A tryptophan on a helix, beside a leucine and near several arginines, marks this site on a peptidoglycan binding-like domain-containing protein from Streptomyces. The binder is a nanobody. All structures and outcomes here come from computer predictions assessed at the interface, not from measurements.

Target sequence: MDPDGAGTLREGATGPEVTELQQRLLRIPDVYRDGATSGSYDPTLTAAVARFQLWYGIRGDETGVYGNDTRAALESRTAPVSG

Starting nanobody: QVQLVESGGGLVQAGGSLRLSCAASGNIFDVNVMGWYRQTPGSQRELVATIPKLDGRFAGNTNYVDSVKGRFTISGDNAKNTVYLQMSSLKPEDTAVYYCNLLSLDLGVLRVYEYWGQGTQVTVSS

Residues are numbered sequentially along each chain, not by an antibody scheme. The nanobody's CDR1 and CDR2 loops gather around that tryptophan, target W55, while CDR3 lies against target T46, A47, A50, L54 and T63. Both chains have an L54. Every mutation is in the binder, and each variant is compared with the baseline, the best design so far.

## Variant 1

Binder V33 and L105 touch target L54, L105 also meets A50, and binder L54 lies against target D30 and W55. What does V33->H/L54->N/L105->W do?

Result: The variant is far less likely to bind, by the model, and has no reliable docked structure. Losing several aliphatic side chains may disrupt the fit, but no single mutation can be blamed.

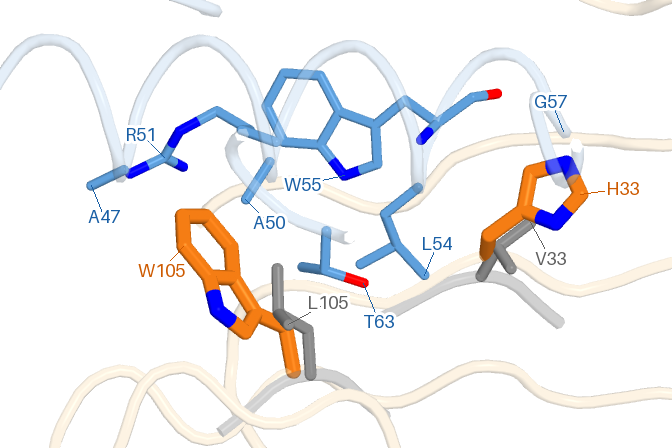
L105->W and V33->H are shown near target A50, L54 and W55, with old side chains gray, new ones orange and target residues blue. Each close-up shows one of several predicted models, with close polar atoms joined by dashes; the discussion ignores those that don't recur across predictions.

## Variant 2

L105 in CDR3 rests on target A50 and L54. What happens with L105->V alone?

Result: Computed binding goes down. Valine keeps target L54 but loses A50, although binder V31 gains contact with target R51. The shorter side chain probably cannot span the patch.

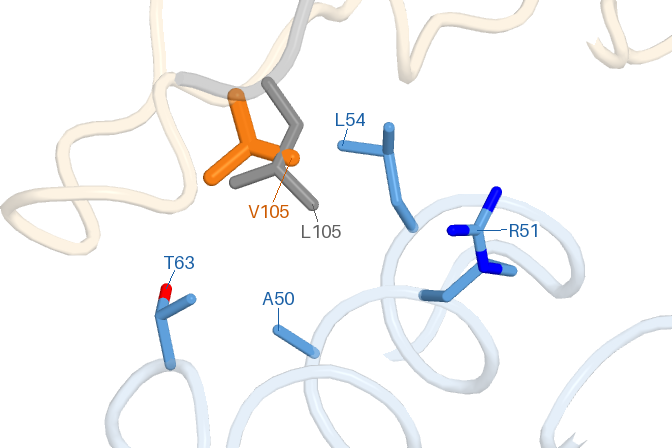
L105->V is shown with target A50, R51, L54 and T63.

## Variant 3

V33 in CDR1 sits against target L54. How does the polar replacement V33->N fare?

Result: It is predicted to be tolerated, with little change. Asparagine hydrogen-bonds to the backbone of target L54 and touches W55, which may offset the lost nonpolar contact.

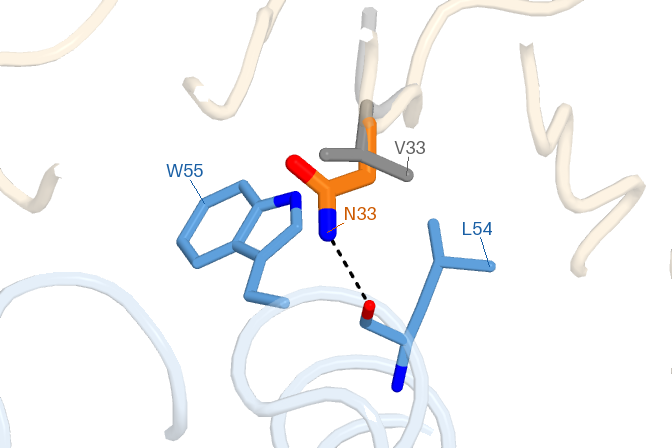
V33->N is shown with target L54 and W55.

## Variant 4

In CDR2, P52 rests on target W55, K53 only grazes it, and binder L54 contacts target D30 and W55. What follows from P52->F/K53->V/L54->Y?

Result: Computed binding stays about level. F52 meets target W55 and Y56, V53 remains peripheral, and Y54 lies against target R33, R51 and W55. Binder V31 reaches R51, but N61 loses its hydrogen bond to target Y56. Gains and losses may cancel.

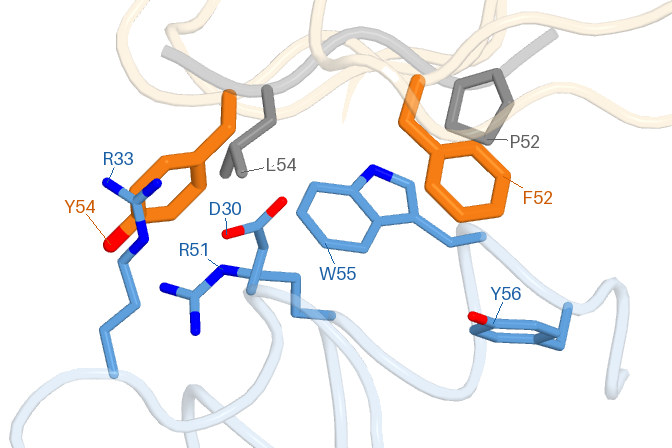
L54->Y and P52->F are shown with target D30, R33, R51, W55 and Y56.

## Variant 5

L107 in CDR3 covers target A47. What is the effect of L107->N?

Result: The mutation is predicted to diminish binding. Asparagine scarcely reaches A47, and binder L105 loses contact with target L54. An amide is probably a poor partner for alanine's methyl group.

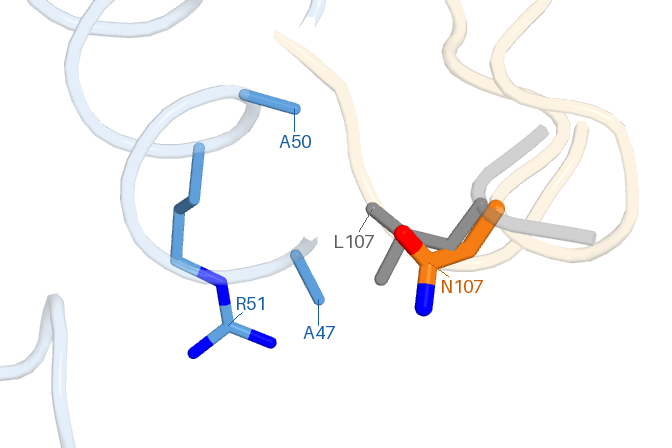
L107->N is shown with target A47, A50 and R51.

## Variant 6

Binder V33 contacts target L54. What does V33->L do?

Result: This variant is predicted to bind better and becomes the baseline. L33 touches both target L54 and W55, and binder V31 gains target R51. Leucine's extra reach probably lets it fill the space between the two hydrophobic side chains.

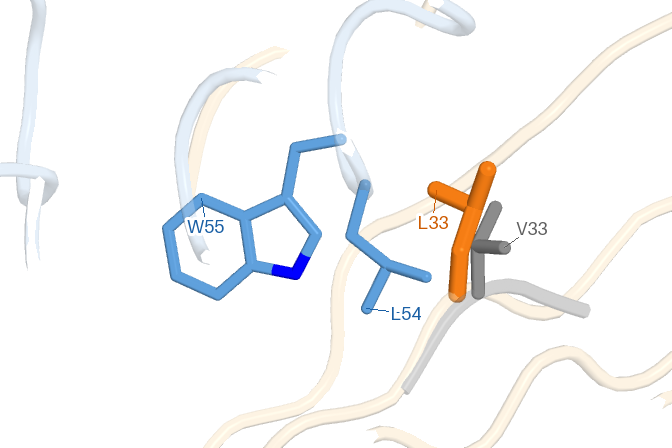
V33->L is shown with target L54 and W55.

## Variant 7

Binder L33 now bridges target L54 and W55. How does L33->G compare?

Result: It is predicted to be severely damaging. Glycine hardly meets W55, and the nanobody shifts. Binder V31 loses target R51 and W55, and N61 loses its bond to target Y56. New links, from binder T50 to the W55 backbone and from binder E114 to target R59, do not compensate. A side chain at position 33 seems to help seat the binder.

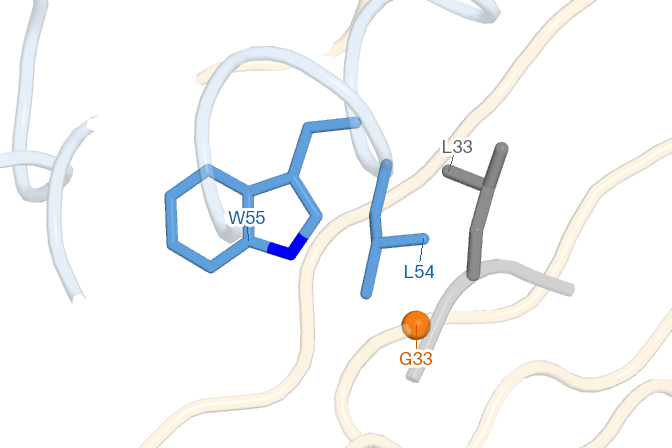
L33->G is shown with target L54 and W55.

## Variant 8

Binder P52 lies against target W55. What happens with P52->F on its own?

Result: The variant is predicted to bind worse. F52 still touches W55 and binder N61 joins it, but V31 loses target R51 and W55, and N32 loses its backbone hydrogen bond to W55. The ring may crowd out CDR1 here, though it came at no net cost among the different neighbors of variant 4.

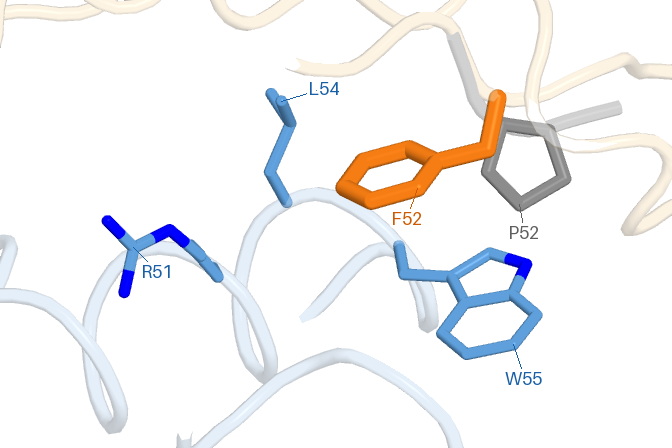
P52->F is shown with target R51, L54 and W55.

## Variant 9

V31 in CDR1 touches target R51 and W55. What does V31->K bring?

Result: Computed binding drops steeply. Lysine only brushes target R51 and L54. Binder N32 loses its bond to W55, and L103 and V112 come off target L54, while binder Y37 and E114 form polar links to target R59. A long, positive side chain near R51 probably unsettles the packing.

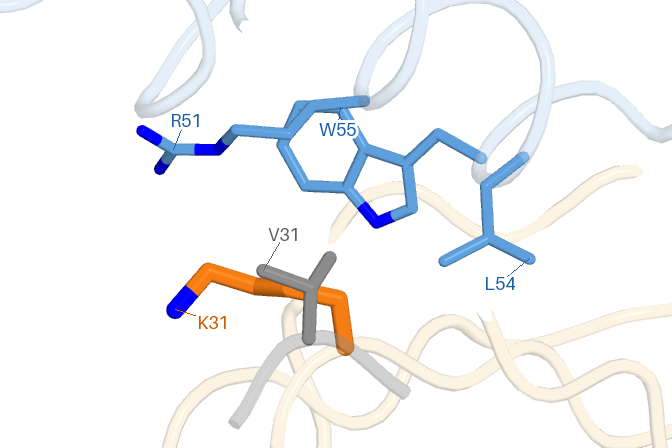
V31->K is shown with target R51, L54 and W55.

## Variant 10

Binder P52 contacts target W55. How does P52->N fare?

Result: Predicted binding is essentially unchanged, so the baseline keeps proline. Asparagine still rests on W55, though binder N61 loses a contact with target P29. Proline itself appears dispensable when the replacement is compact.

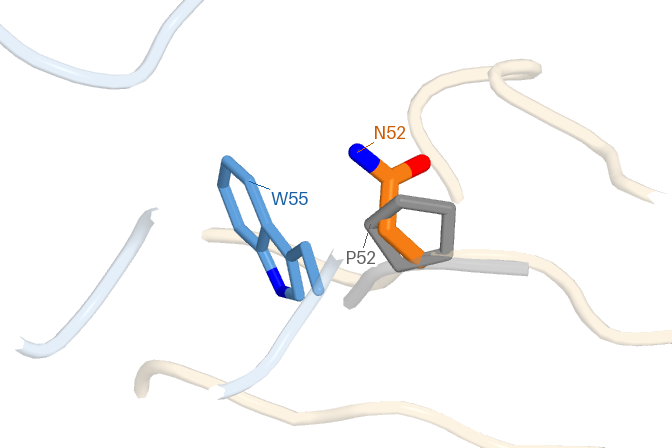
P52->N is shown with target W55.

## Variant 11

Binder L33 touches target L54 and W55, L107 covers target A47, and V112 meets target L54. What is the effect of L33->M/L107->R/V112->T?

Result: The combination is predicted to diminish binding greatly. M33 keeps only W55, T112 barely reaches target L54 and T63, and binder L105 also loses L54. R107 sits near the like charge of target R51. Repulsion and thinner packing may both contribute.

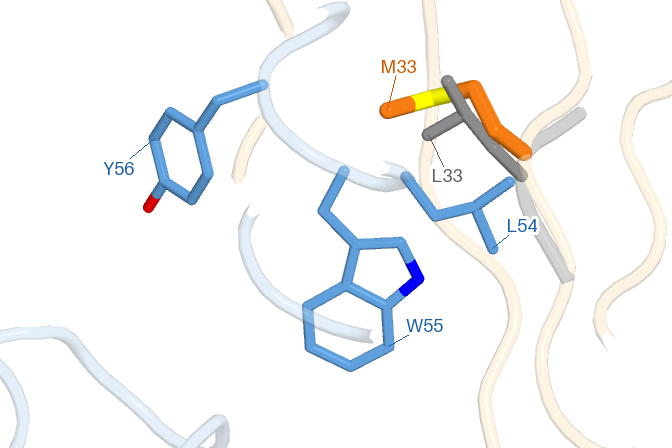
L33->M is shown with target L54, W55 and Y56.

## Variant 12

Binder L33 spans target L54 and W55, binder L54 touches W55, and L105 rests on target A50 and L54. What does L33->V/L54->P/L105->E do?

Result: The variant is predicted to bind much worse, and no dependable complex emerges. Glutamate on a nonpolar patch is a plausible cause, but proline may distort CDR2, and valine gives up the earlier gain.

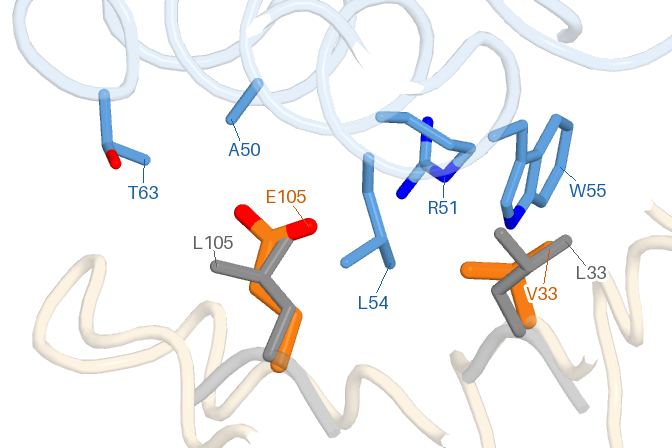
L105->E and L33->V are shown with target A50, R51, L54, W55 and T63.

## Variant 13

Binder N32 hydrogen-bonds to target W55 through its backbone, L33 touches target L54 and W55, and binder L54 meets W55. What follows from N32->V/L33->I/L54->F?

Result: Computed binding falls. V32 keeps the backbone bond, I33 keeps leucine's partners, F54 lies against target R33, R51 and W55, and binder E114 pairs with target R59. These contacts do not explain the decline.

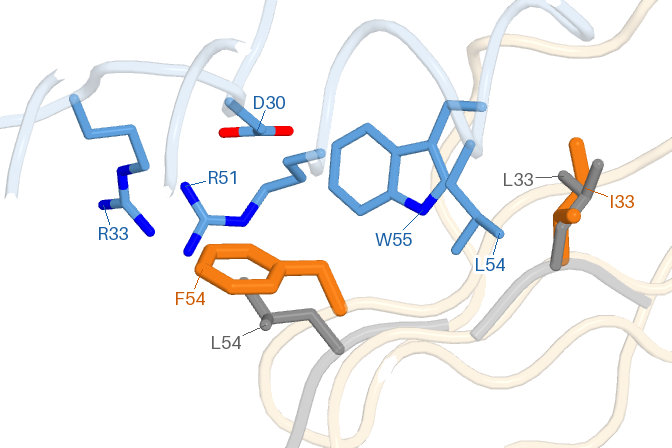
L54->F and L33->I are shown with target R33, R51, L54 and W55.

## Variant 14

Binder L105 sits on target A50 and L54. How does L105->R compare?

Result: By the model, binding is much less likely, with no trustworthy placement of the nanobody. Arginine probably forces a bulky charge onto a nonpolar patch beside target R51. Together with the other replacements here, this suggests a need for leucine's size and hydrophobicity.

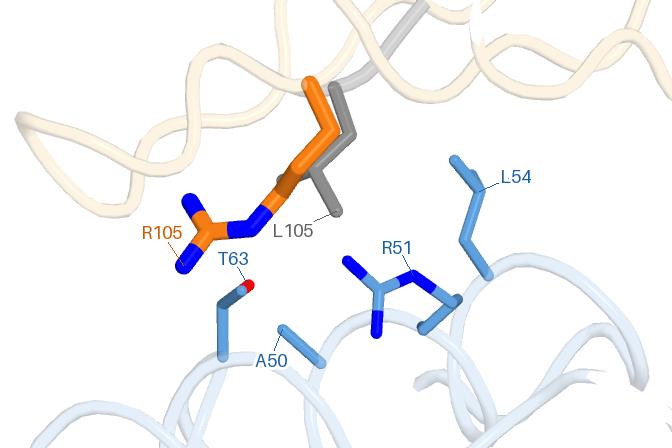
L105->R is shown with target A50, R51, L54 and T63.

## Variant 15

Binder L54 in CDR2 lies against target W55. What happens with L54->E?

Result: The mutation is predicted to be advantageous and joins L33 in the baseline. Glutamate keeps W55, lies along target R51 and forms a salt bridge with it, although binder N61 loses target P29. Its methylene groups likely preserve packing while its carboxylate complements the arginine.

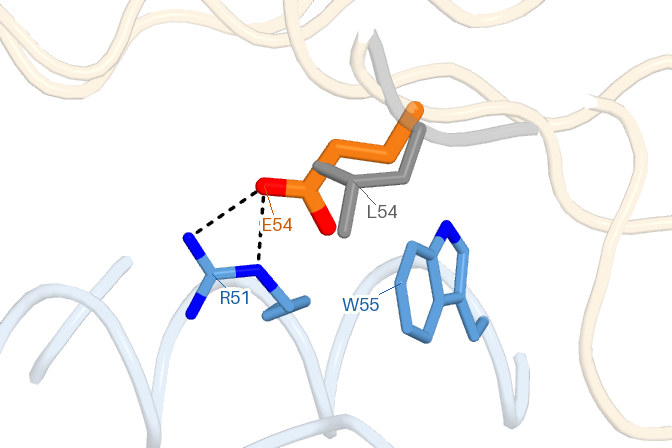
L54->E is shown with target R51 and W55.

## Variant 16

Binder K53 grazes target W55, L103 touches target L54, and G108 has no lasting target contact. What does K53->V/L103->R/G108->R do?

Result: Together they are predicted to boost binding, and all are kept. V53 stays peripheral and R108 finds no stable partner. R103 lies against target L54 and R59, despite sharing R59's charge. Binder A59 now touches target D30 and W55, and G60 bonds to D30 through its backbone, while N61 loses its bond to target Y56. A resettled CDR2 may explain the gain, but no mutation can be credited individually.

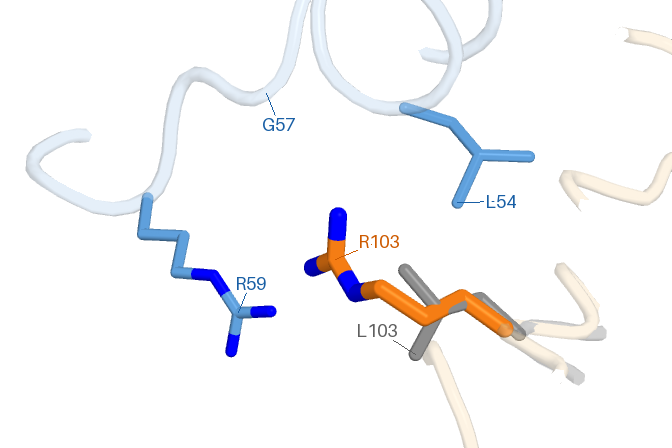
L103->R is shown with target L54, G57 and R59.

## The resulting design

Variant 16 is the best overall, carrying V33->L/K53->V/L54->E/L103->R/G108->R. It is predicted to bind far better than the starting nanobody, with a confidently modelled interface.

Final sequence: QVQLVESGGGLVQAGGSLRLSCAASGNIFDVNLMGWYRQTPGSQRELVATIPVEDGRFAGNTNYVDSVKGRFTISGDNAKNTVYLQMSSLKPEDTAVYYCNLRSLDLRVLRVYEYWGQGTQVTVSS

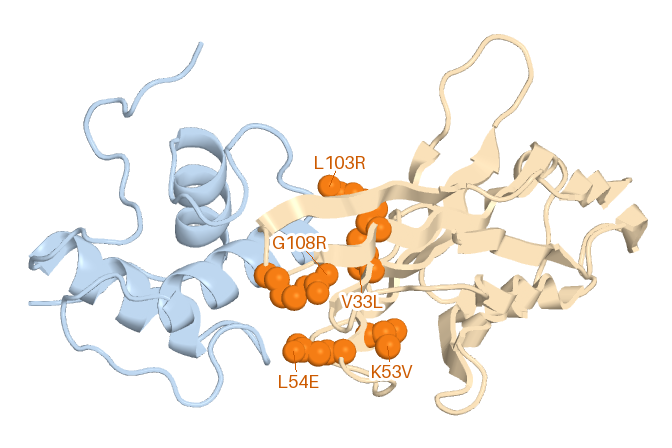
The final complex shows the target in pale blue and the binder in pale orange, with side chains that differ from the start as orange spheres.

## What this target wants

The predictions favor close packing around target L54 and W55. Leucine at binder position 33 covers both, supported by valine at 31, the backbone hydrogen bond from 32 and a compact residue at 52. In CDR3, they favor leucines at 105 and 107 over target A50 and A47. Binder L110 and V112 extend this nonpolar surface, though neither is tested alone.

Beside that core, the predictions favor glutamate at binder 54, which in the final design forms salt bridges with target R33 and R51. Binder E114 pairs with target R59, but that link also appears in variants that fare worse, so it is not sufficient.

They disfavor removing the side chain at 33, shortening 105, putting a polar residue at 107, adding phenylalanine alone at 52, and placing positive charge at 31 or 105. Positive charge is not excluded everywhere, since the best design carries arginines at 103 and 108.